Stepwise changes to a nanobody designed against a cadherin domain-containing protein

The target is a cadherin domain-containing protein from an Oscillospiraceae bacterium.

Target sequence, possibly a single domain: MNENISPPPETGTGYLVVQVTTANNAIPLANAAVTIRESDGGTVLYELRSGPDGRTDRVGLSAPPRSLSMSPSENRPYALYNIEVRLSDYENAFYQNVPVFDGITAIQQANLRPTPENGSPGDFTLNDGQQFEGEEPKLWRG

Starting nanobody, numbered sequentially: DVQLVESGGGLVQPGGSLRLSCAASESISKIAITAWYRQGPGEQRELVAVIAGSDFTAYADSVKGRFTISRDNAKNMVYLLMSNLRPEDTAVYYCNRLGDEPWGQGTQVTVSS

This is the structural model for those sequences.
């Protein structure tokens, strides 16, 4: 049952959609500018706009082959990207280290907060986007 | 070592729903990425869904729109809600820290009329 087994490809491709909303994800926001960069912060890979449903087009991004997620390895089975989301009258949002996996469509939720009328965001921090709430996992044995 | 234990599998008819649970031995909030995998009969284990924090989810195309991954930090749980189940969803489902060994025993889901 495995007649087409071949070596895994050297690189894979994952996909990313950014969903831009406000009001605790209840209201989609159109025409938000979305910038996707390599995790090193330098190379811009995509400049996108959210549509009427708040979603960007789905884009392809390089990722390690999915075979790495099935065995012990020191290599990560995902690649990391940074996302910036901007829309007038809303605070900018930044998401660092967004993981993208071979053959998987990732959805990054970006719930924007309106800019305060007096321009003083005191109690509100911009969505500084931390996708990991703990340590990044090691991808070999635990 | 953090241990993740799967439960909630069972026999279900096509079109039905089932919620799988993943219980962590330590605070789930300390786990950066939690994933559900599945392995059908005679098939390779495949990544099905990923959650990182509360704002990031990812899904295989074969389950997108039908499956929802979520986490509850207070209960130390990760869930996979499966809706509109199909016979091809029959598999042993595993909850894992993204490829961390050893794998758990998994929980069997069987979709059969």
């Amino acid at each position: 049952m495995n007649e087409n087994i071949s070596p895994p490809p050297e690189t894979g491709t994952g996909y990313l959609v950014v969903q831009v909303t406000t009001a605790n994800n209840a209201i989609p926001l159109a025409n938000a500018a979305v910038t996707i960069r390599e995790s090193d912060g330098g190379t811009v890979l995509y400049e996108l706009r959210s549509g009427p449903d708040g979603r960007t087009d789905r884009v392809g991004l390089s990722a390690p082959p999915r075979s790495l997620s099935m065995s012990p390895s020191e290599n990560r089975p995902y690649a990391l990207y940074n996302i910036e989301v901007r829309l007038s009258d809303y605070e900018n949002a930044f998401y660092q280290n967004v993981p993208v996996f071979d053959g998987i469509t990732a959805i990054q939720q970006a719930n924007l907060r309106p800019t305060p009328e007096n321009g003083s965001p005191g109690d509100f921090t911009l969505n500084d986007g931390q996708q990991f709430e703990g340590e990044e996992p090691k991808l070999w044995r635990g | 070592d953090v241990q993740l234990v799967e439960s909630g599998g069972g026999l279900v008819q096509p079109g039905g729903s089932l919620r799988l649970s993943c219980a962590a031995s330590e605070s789930i909030s300390k786990i950066a990425i939690t994933a559900w995998y599945r392995q059908g009969p005679g098939e390779q284990r495949e990544l099905v869904a990923v959650i990182a924090g509360s704002d990031f989810t990812a899904y295989a195309d074969s389950v997108k729109g039908r499956f929802t991954i979520s986490r509850d930090n207070a209960k130390n749980m990760v869930y996979l809600l499966m809706s509109n189940l199909r016979p091809e969803d029959t598999a042993v489902y595993y909850c894992n820290r993204l490829g961390d060994e050893p794998w758990g025993q998994g929980t069997q889901v069987t979709v059969s009329s």

Every binding outcome here is computed from predicted structures, and nothing is measured.

The first trial makes two changes in the nanobody's CDR2, Phe56Gly and Tyr59Leu, and the predicted outcome relative to the starting design is a loss. Both remove an aromatic ring, but neither design can be placed reliably on the target, so contacts cannot explain the result. The starting design remains the current lead.

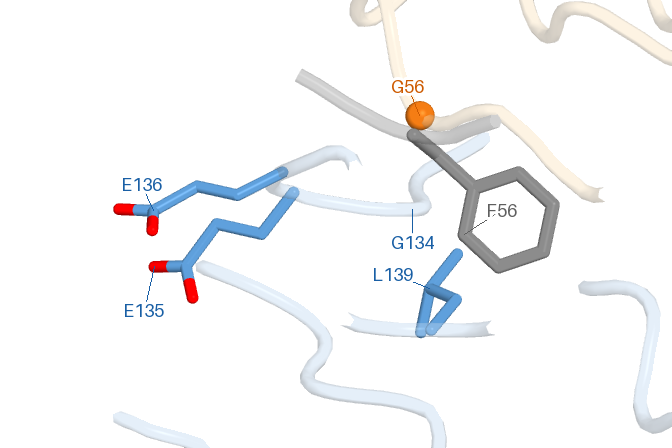
Phe56Gly near target Gly134, Glu135, Glu136 and Leu139, with the earlier binder overlaid on the new pose (old side chain gray, new orange, target residues blue). Dashes in these pictures mark polar contacts in a single prediction; only those that persist from model to model count as bonds in the text.

The Val50Asp variant, modelled with the target, appears to be a weaker binder than the current lead. A small hydrophobic side chain in CDR2 becomes a charged one, but the binding mode is again uncertain for both designs. The change is dropped.

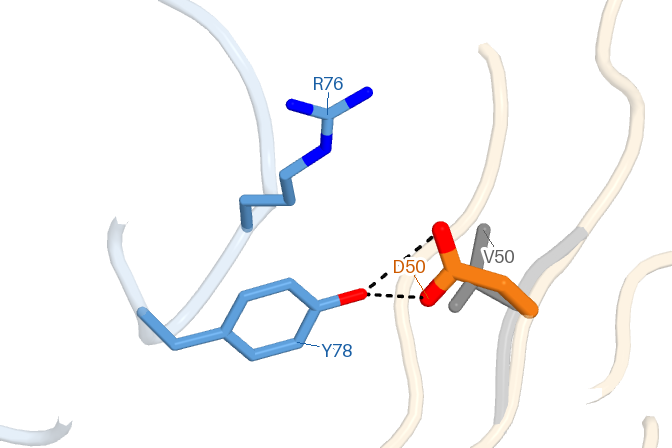
Val50Asp near target Arg76 and Tyr78, with the earlier binder overlaid on the new pose.

With Ala58Gly, also in CDR2, the nanobody is predicted to bind far more strongly than the current lead. A well-defined complex emerges, in which Gly58 just grazes target Ile104, Thr105 and Ala106 while the neighboring Tyr59 forms a main-chain hydrogen bond with target Thr105. Losing the methyl group may let CDR2 lie close against this target strand, or glycine may permit a backbone shape that alanine disfavors. This variant becomes the current lead.

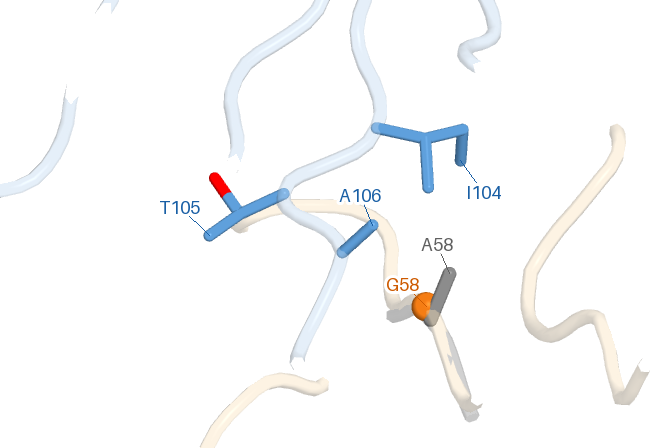
Ala58Gly with target Ile104, Thr105 and Ala106.

If Gly58Asn and Tyr59Arg are introduced, the current lead is expected to remain by far the better binder. The light contact at position 58 and the backbone bond from Tyr59 to target Thr105 give way to an uncertain placement. This fits a need for glycine at 58, although replacing the aromatic ring at 59 with a positive charge could also contribute. Neither change is kept.

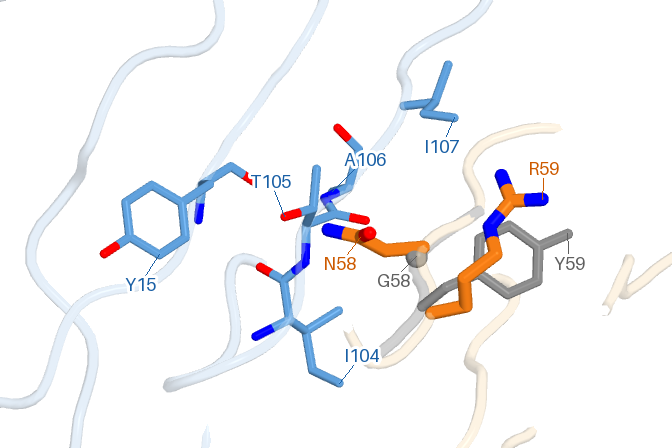
Gly58Asn and Tyr59Arg overlaid on the earlier pose, with target Tyr15 and Ile104 through Ile107.

For Gly58Met together with Arg97Tyr in CDR3, predicted binding is down. The nanobody docks differently: Met58 rests against target Pro77, Phe101, Pro137 and Trp140, away from the strand that glycine approached. Position 97 trades faint contacts with target Pro137 and Lys138 for equally faint ones with target Tyr78 and Asn97. The new hydrophobic packing apparently does not make up for the original arrangement, and both changes are discarded.

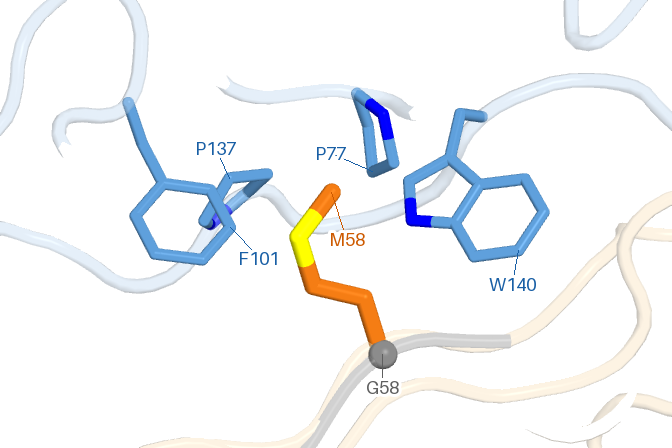
Gly58Met with target Pro77, Phe101, Pro137 and Trp140, with the earlier binder overlaid on the new pose.

The computed outcome for Asp55Gln in CDR2 and Asp100Ile in CDR3 is a loss against the current lead. The backbone of Asp55 hydrogen-bonds to target Gln108 and to the main chain of target Gln109, whereas Gln55 keeps only the packing against the latter. Ile100 reaches target Pro137 and Leu139, where aspartate had no consistent partner, and Ile33 gains target Phe132. However, framework Tyr37 loses its hydrogen bond to the backbone of target Ser69. The lost bonds plausibly outweigh the added packing, and the pair is dropped.

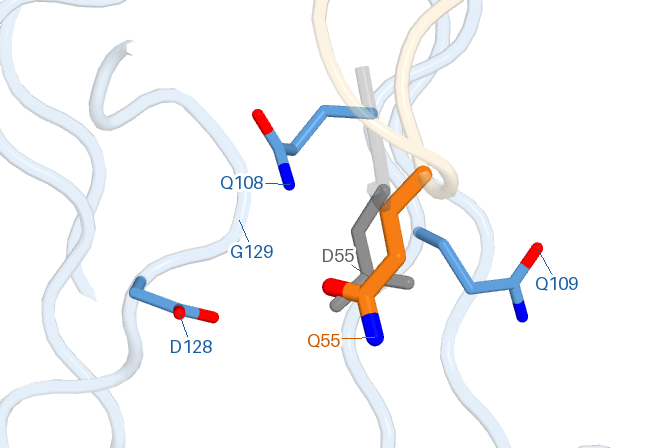
Asp55Gln with target Gln108, Gln109, Asp128 and Gly129.

A variant carrying Ser54Asn and Asp55Asn in CDR2 is modelled as a stronger binder than the current lead. Asn54 brushes target Gln131, whereas serine had no stable contact. Asn55 no longer packs against target Gln109 but preserves both backbone hydrogen bonds. Elsewhere, Ile33, Tyr59 and Arg97 gain packing with target Phe132, Ile107 and Leu139, respectively. Asparagine removes the charge of aspartate while keeping its length, which may suit position 55 better than the longer glutamine, though neither change is tested alone. Both are carried forward.

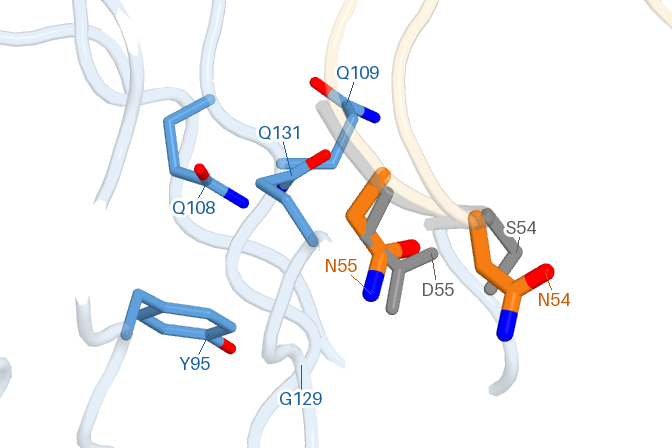
Ser54Asn and Asp55Asn with target Tyr95, Gln108, Gln109, Gly129 and Gln131.

With Ile33Thr in CDR1 and Gly99Asn in CDR3, the nanobody is predicted to bind far less well than the current lead. Ile33 sits among target Tyr78, Pro99, Phe101, Phe132 and Pro137, but the smaller, more polar threonine holds none of them. Asn99 lies against target Pro77 in place of glycine's main-chain bond to target Ser69. The nanobody shifts, and Tyr37 loses its hold on target Ser69 and Met70. Either change could be responsible, and neither is kept.

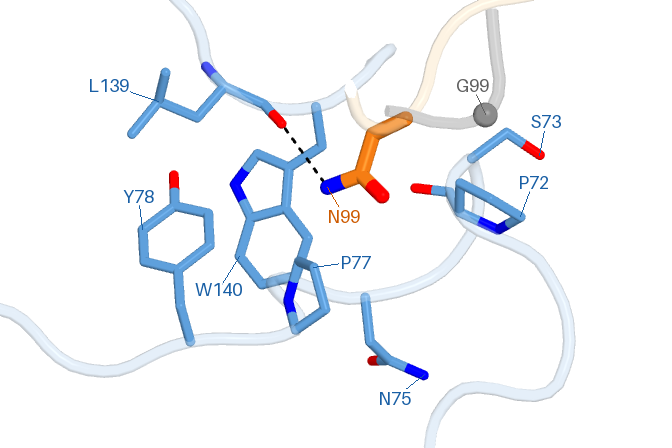
Gly99Asn amid target residues including Pro72, Pro77, Tyr78 and Trp140, with the earlier binder overlaid on the new pose.

If Gly53His and Phe56Trp are made in CDR2, the current lead is expected to stay far ahead as a binder. His53 presses against target Phe132, whereas glycine only skimmed target Gln131. Trp56 retains the contacts of phenylalanine with target Val98, Pro99 and Ala106, and exchanges target Gln131 for Phe101. Meanwhile, Ile33 loses target Pro99 and Arg97 loses target Leu139. The added bulk may disturb neighboring packing, and the pair is discarded.

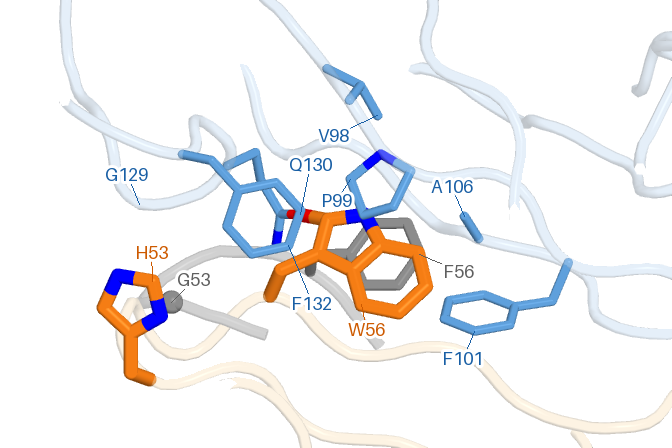
Gly53His and Phe56Trp with target residues including Val98, Pro99, Phe101, Ala106 and Phe132.

For Val50Asp combined with Gly99Ala, predicted binding is sharply down. In the current lead, Val50 lies against target Phe101 and Gly99 bonds to the backbone of target Ser69, but the variant has no dependable binding mode. Burying a carboxylate against an aromatic ring is probably costly, and a methyl group at 99 may hinder the close approach of the backbones. The two effects cannot be separated, and both changes are dropped.

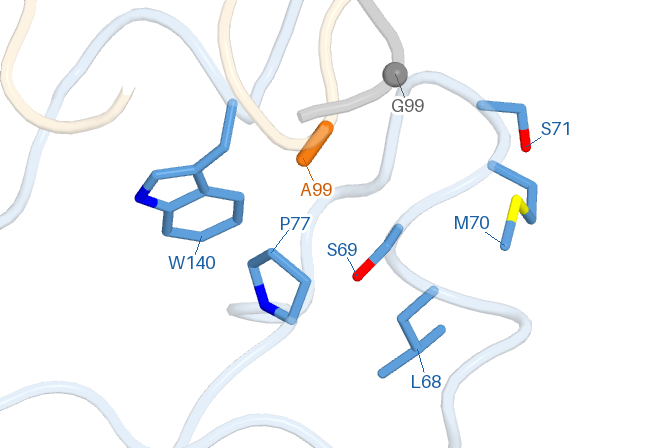
Gly99Ala overlaid on the earlier pose, with target Leu68 through Ser71, Pro77 and Trp140.

The predicted outcome for Phe56Leu and Thr57Glu in CDR2 is a gain over the current lead. Leu56 still covers target Val98, Pro99 and Ala106, and contacts target Gln108 instead of Gln131. Glu57 keeps the main-chain bond that threonine made with target Ile107, while Arg97 loses target Leu139. A compact aliphatic side chain may fit this patch better than a ring, but the contacts change little and do not reveal which change helps. Both enter the current lead.

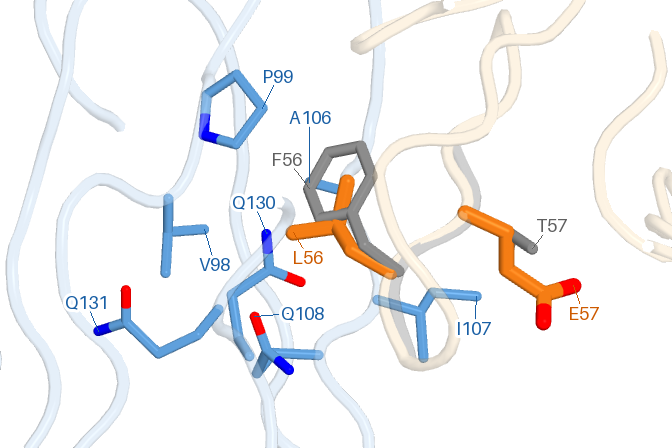
Phe56Leu and Thr57Glu with target residues including Val98, Pro99, Ala106, Ile107 and Gln108.

The CDR1 variant with Ser29Ala and Ile33Met is modelled as a weaker binder than the current lead. Position 29 stays peripheral, grazing target Glu133 but no longer Gly134. Ile33 now contacts target Tyr78, Pro99 and Phe101, and methionine adds target Phe132. In CDR3, however, Leu98 gives up target Pro77 and Trp140 for Leu139, suggesting that a shared hydrophobic cluster is rearranged. Neither change is kept.

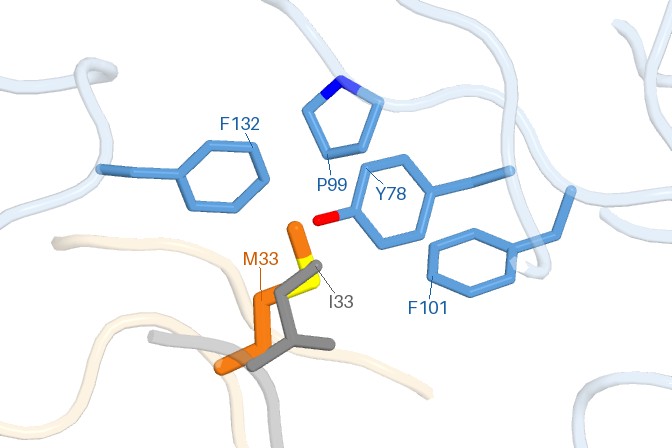
Ile33Met with target Tyr78, Pro99, Phe101 and Phe132.

With Ile33Met alone, the nanobody is also predicted to bind less well, so this change is sufficient for a loss. Met33 again adds target Phe132, and Leu98 again loses target Pro77. A new hydrogen bond from Asn55 to target Gln108 and packing of Asp100 against target Leu139 do not compensate. The longer side chain may unsettle Leu98, which shares target Tyr78 and Phe101 with position 33. Isoleucine stays.

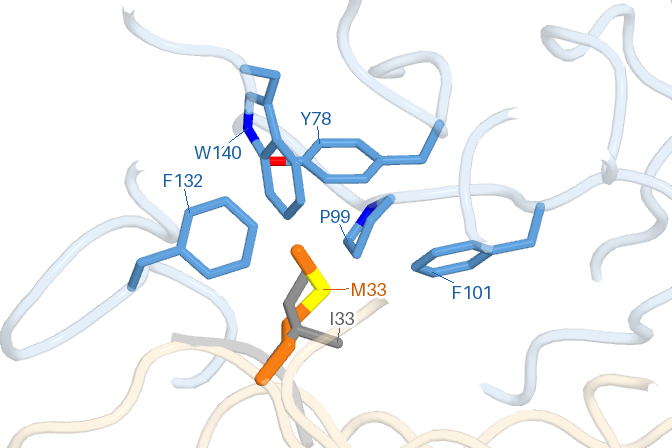
Ile33Met with target Tyr78, Pro99, Phe101, Phe132 and Trp140.

If Leu56Met is introduced, the current lead is expected to be roughly matched as a binder. Methionine keeps target Pro99 and Ala106 but loses Val98 and Gln108, while the nanobody's Ala32 gains target Pro137. The site seems to accept either medium-sized hydrophobic residue, and leucine is retained.

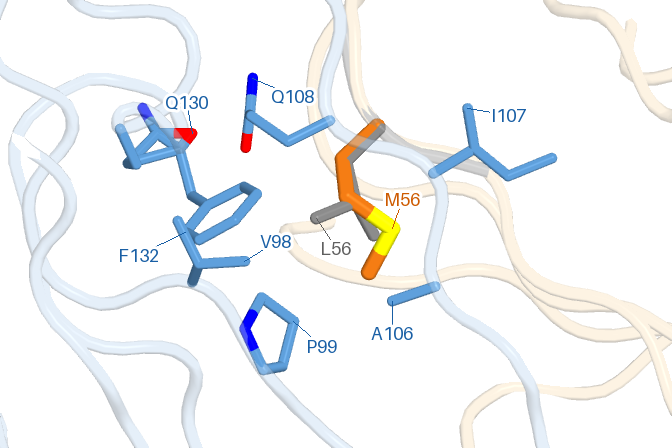
Leu56Met with target residues including Val98, Pro99, Ala106 and Gln108.

For Ile33Leu with Leu98Ile, predicted binding is essentially flat. Leu33 adds target Phe132 to the contacts of isoleucine. Ile98 keeps target Pro77 and Phe101, loses target Tyr78 and Trp140, and picks up target Ser69, against which Tyr37 no longer packs. Exchanging these isomers preserves size and hydrophobicity, which may explain why packing is redistributed at little net cost. The current lead is unchanged.

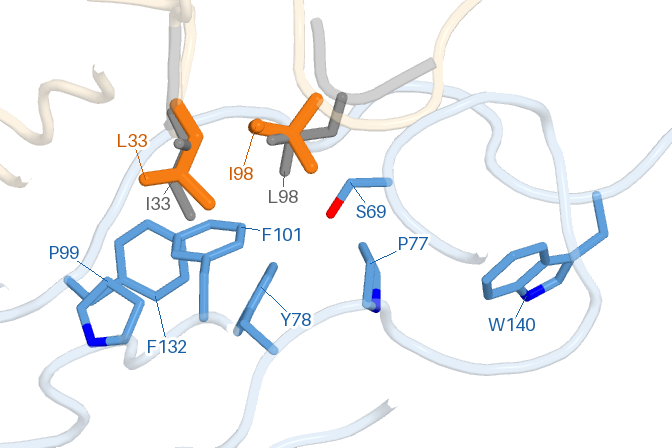
Ile33Leu and Leu98Ile with target Ser69, Pro77, Tyr78, Pro99, Phe101, Phe132 and Trp140.

The best design overall carries Ser54Asn, Asp55Asn, Phe56Leu, Thr57Glu and Ala58Gly. Its interface is confidently modelled, and it is predicted to bind far better than the starting nanobody.

Final sequence: DVQLVESGGGLVQPGGSLRLSCAASESISKIAITAWYRQGPGEQRELVAVIAGNNLEGYADSVKGRFTISRDNAKNMVYLLMSNLRPEDTAVYYCNRLGDEPWGQGTQVTVSS

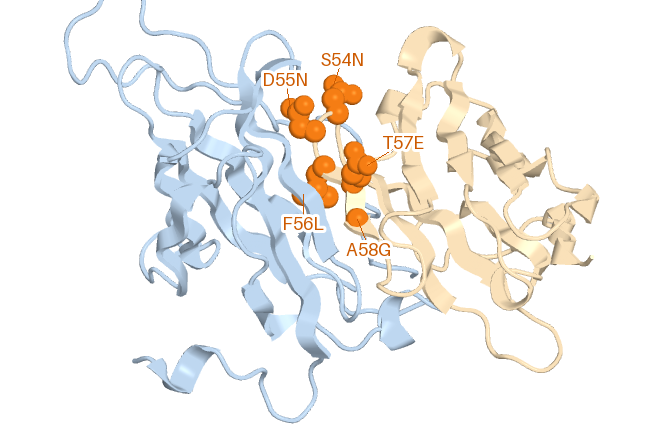
The whole final complex, with the target pale blue, the binder pale orange and side chains that differ from the start as orange spheres.

Against this target, the predictions favor a CDR2 that pairs with the target backbone, with binder positions 55, 57 and 59 bonding to target Gln109, Ile107 and Thr105, respectively. Glycine at 58 appears to permit this and is the only change that gives a large gain on its own. Asparagines at 54 and 55 are favored as a pair, as is Leu56 with Glu57. A second anchor joins binder Gly99 and Tyr37 to the backbone of target Ser69. Framework Trp103 adds packing against target Met70, and framework Asp61 forms a salt bridge with target Arg58.

The predictions also favor moderately sized hydrophobic side chains over the target surface formed by Pro77, Tyr78, Val98, Pro99, Phe101 and Trp140. On the binder, these are Leu47, Val50, leucine or methionine at 56, and Ile33 with Leu98 or the swapped pair. Methionine at 33 is best avoided. So, on evidence mostly from paired changes, are side chains at 58 and 99, aspartate at 50, threonine at 33, glutamine at 55 and added bulk at 53 and 56. Extra packing is generally a poor trade in these models when it costs the backbone hydrogen bonds or disturbs the existing hydrophobic cluster.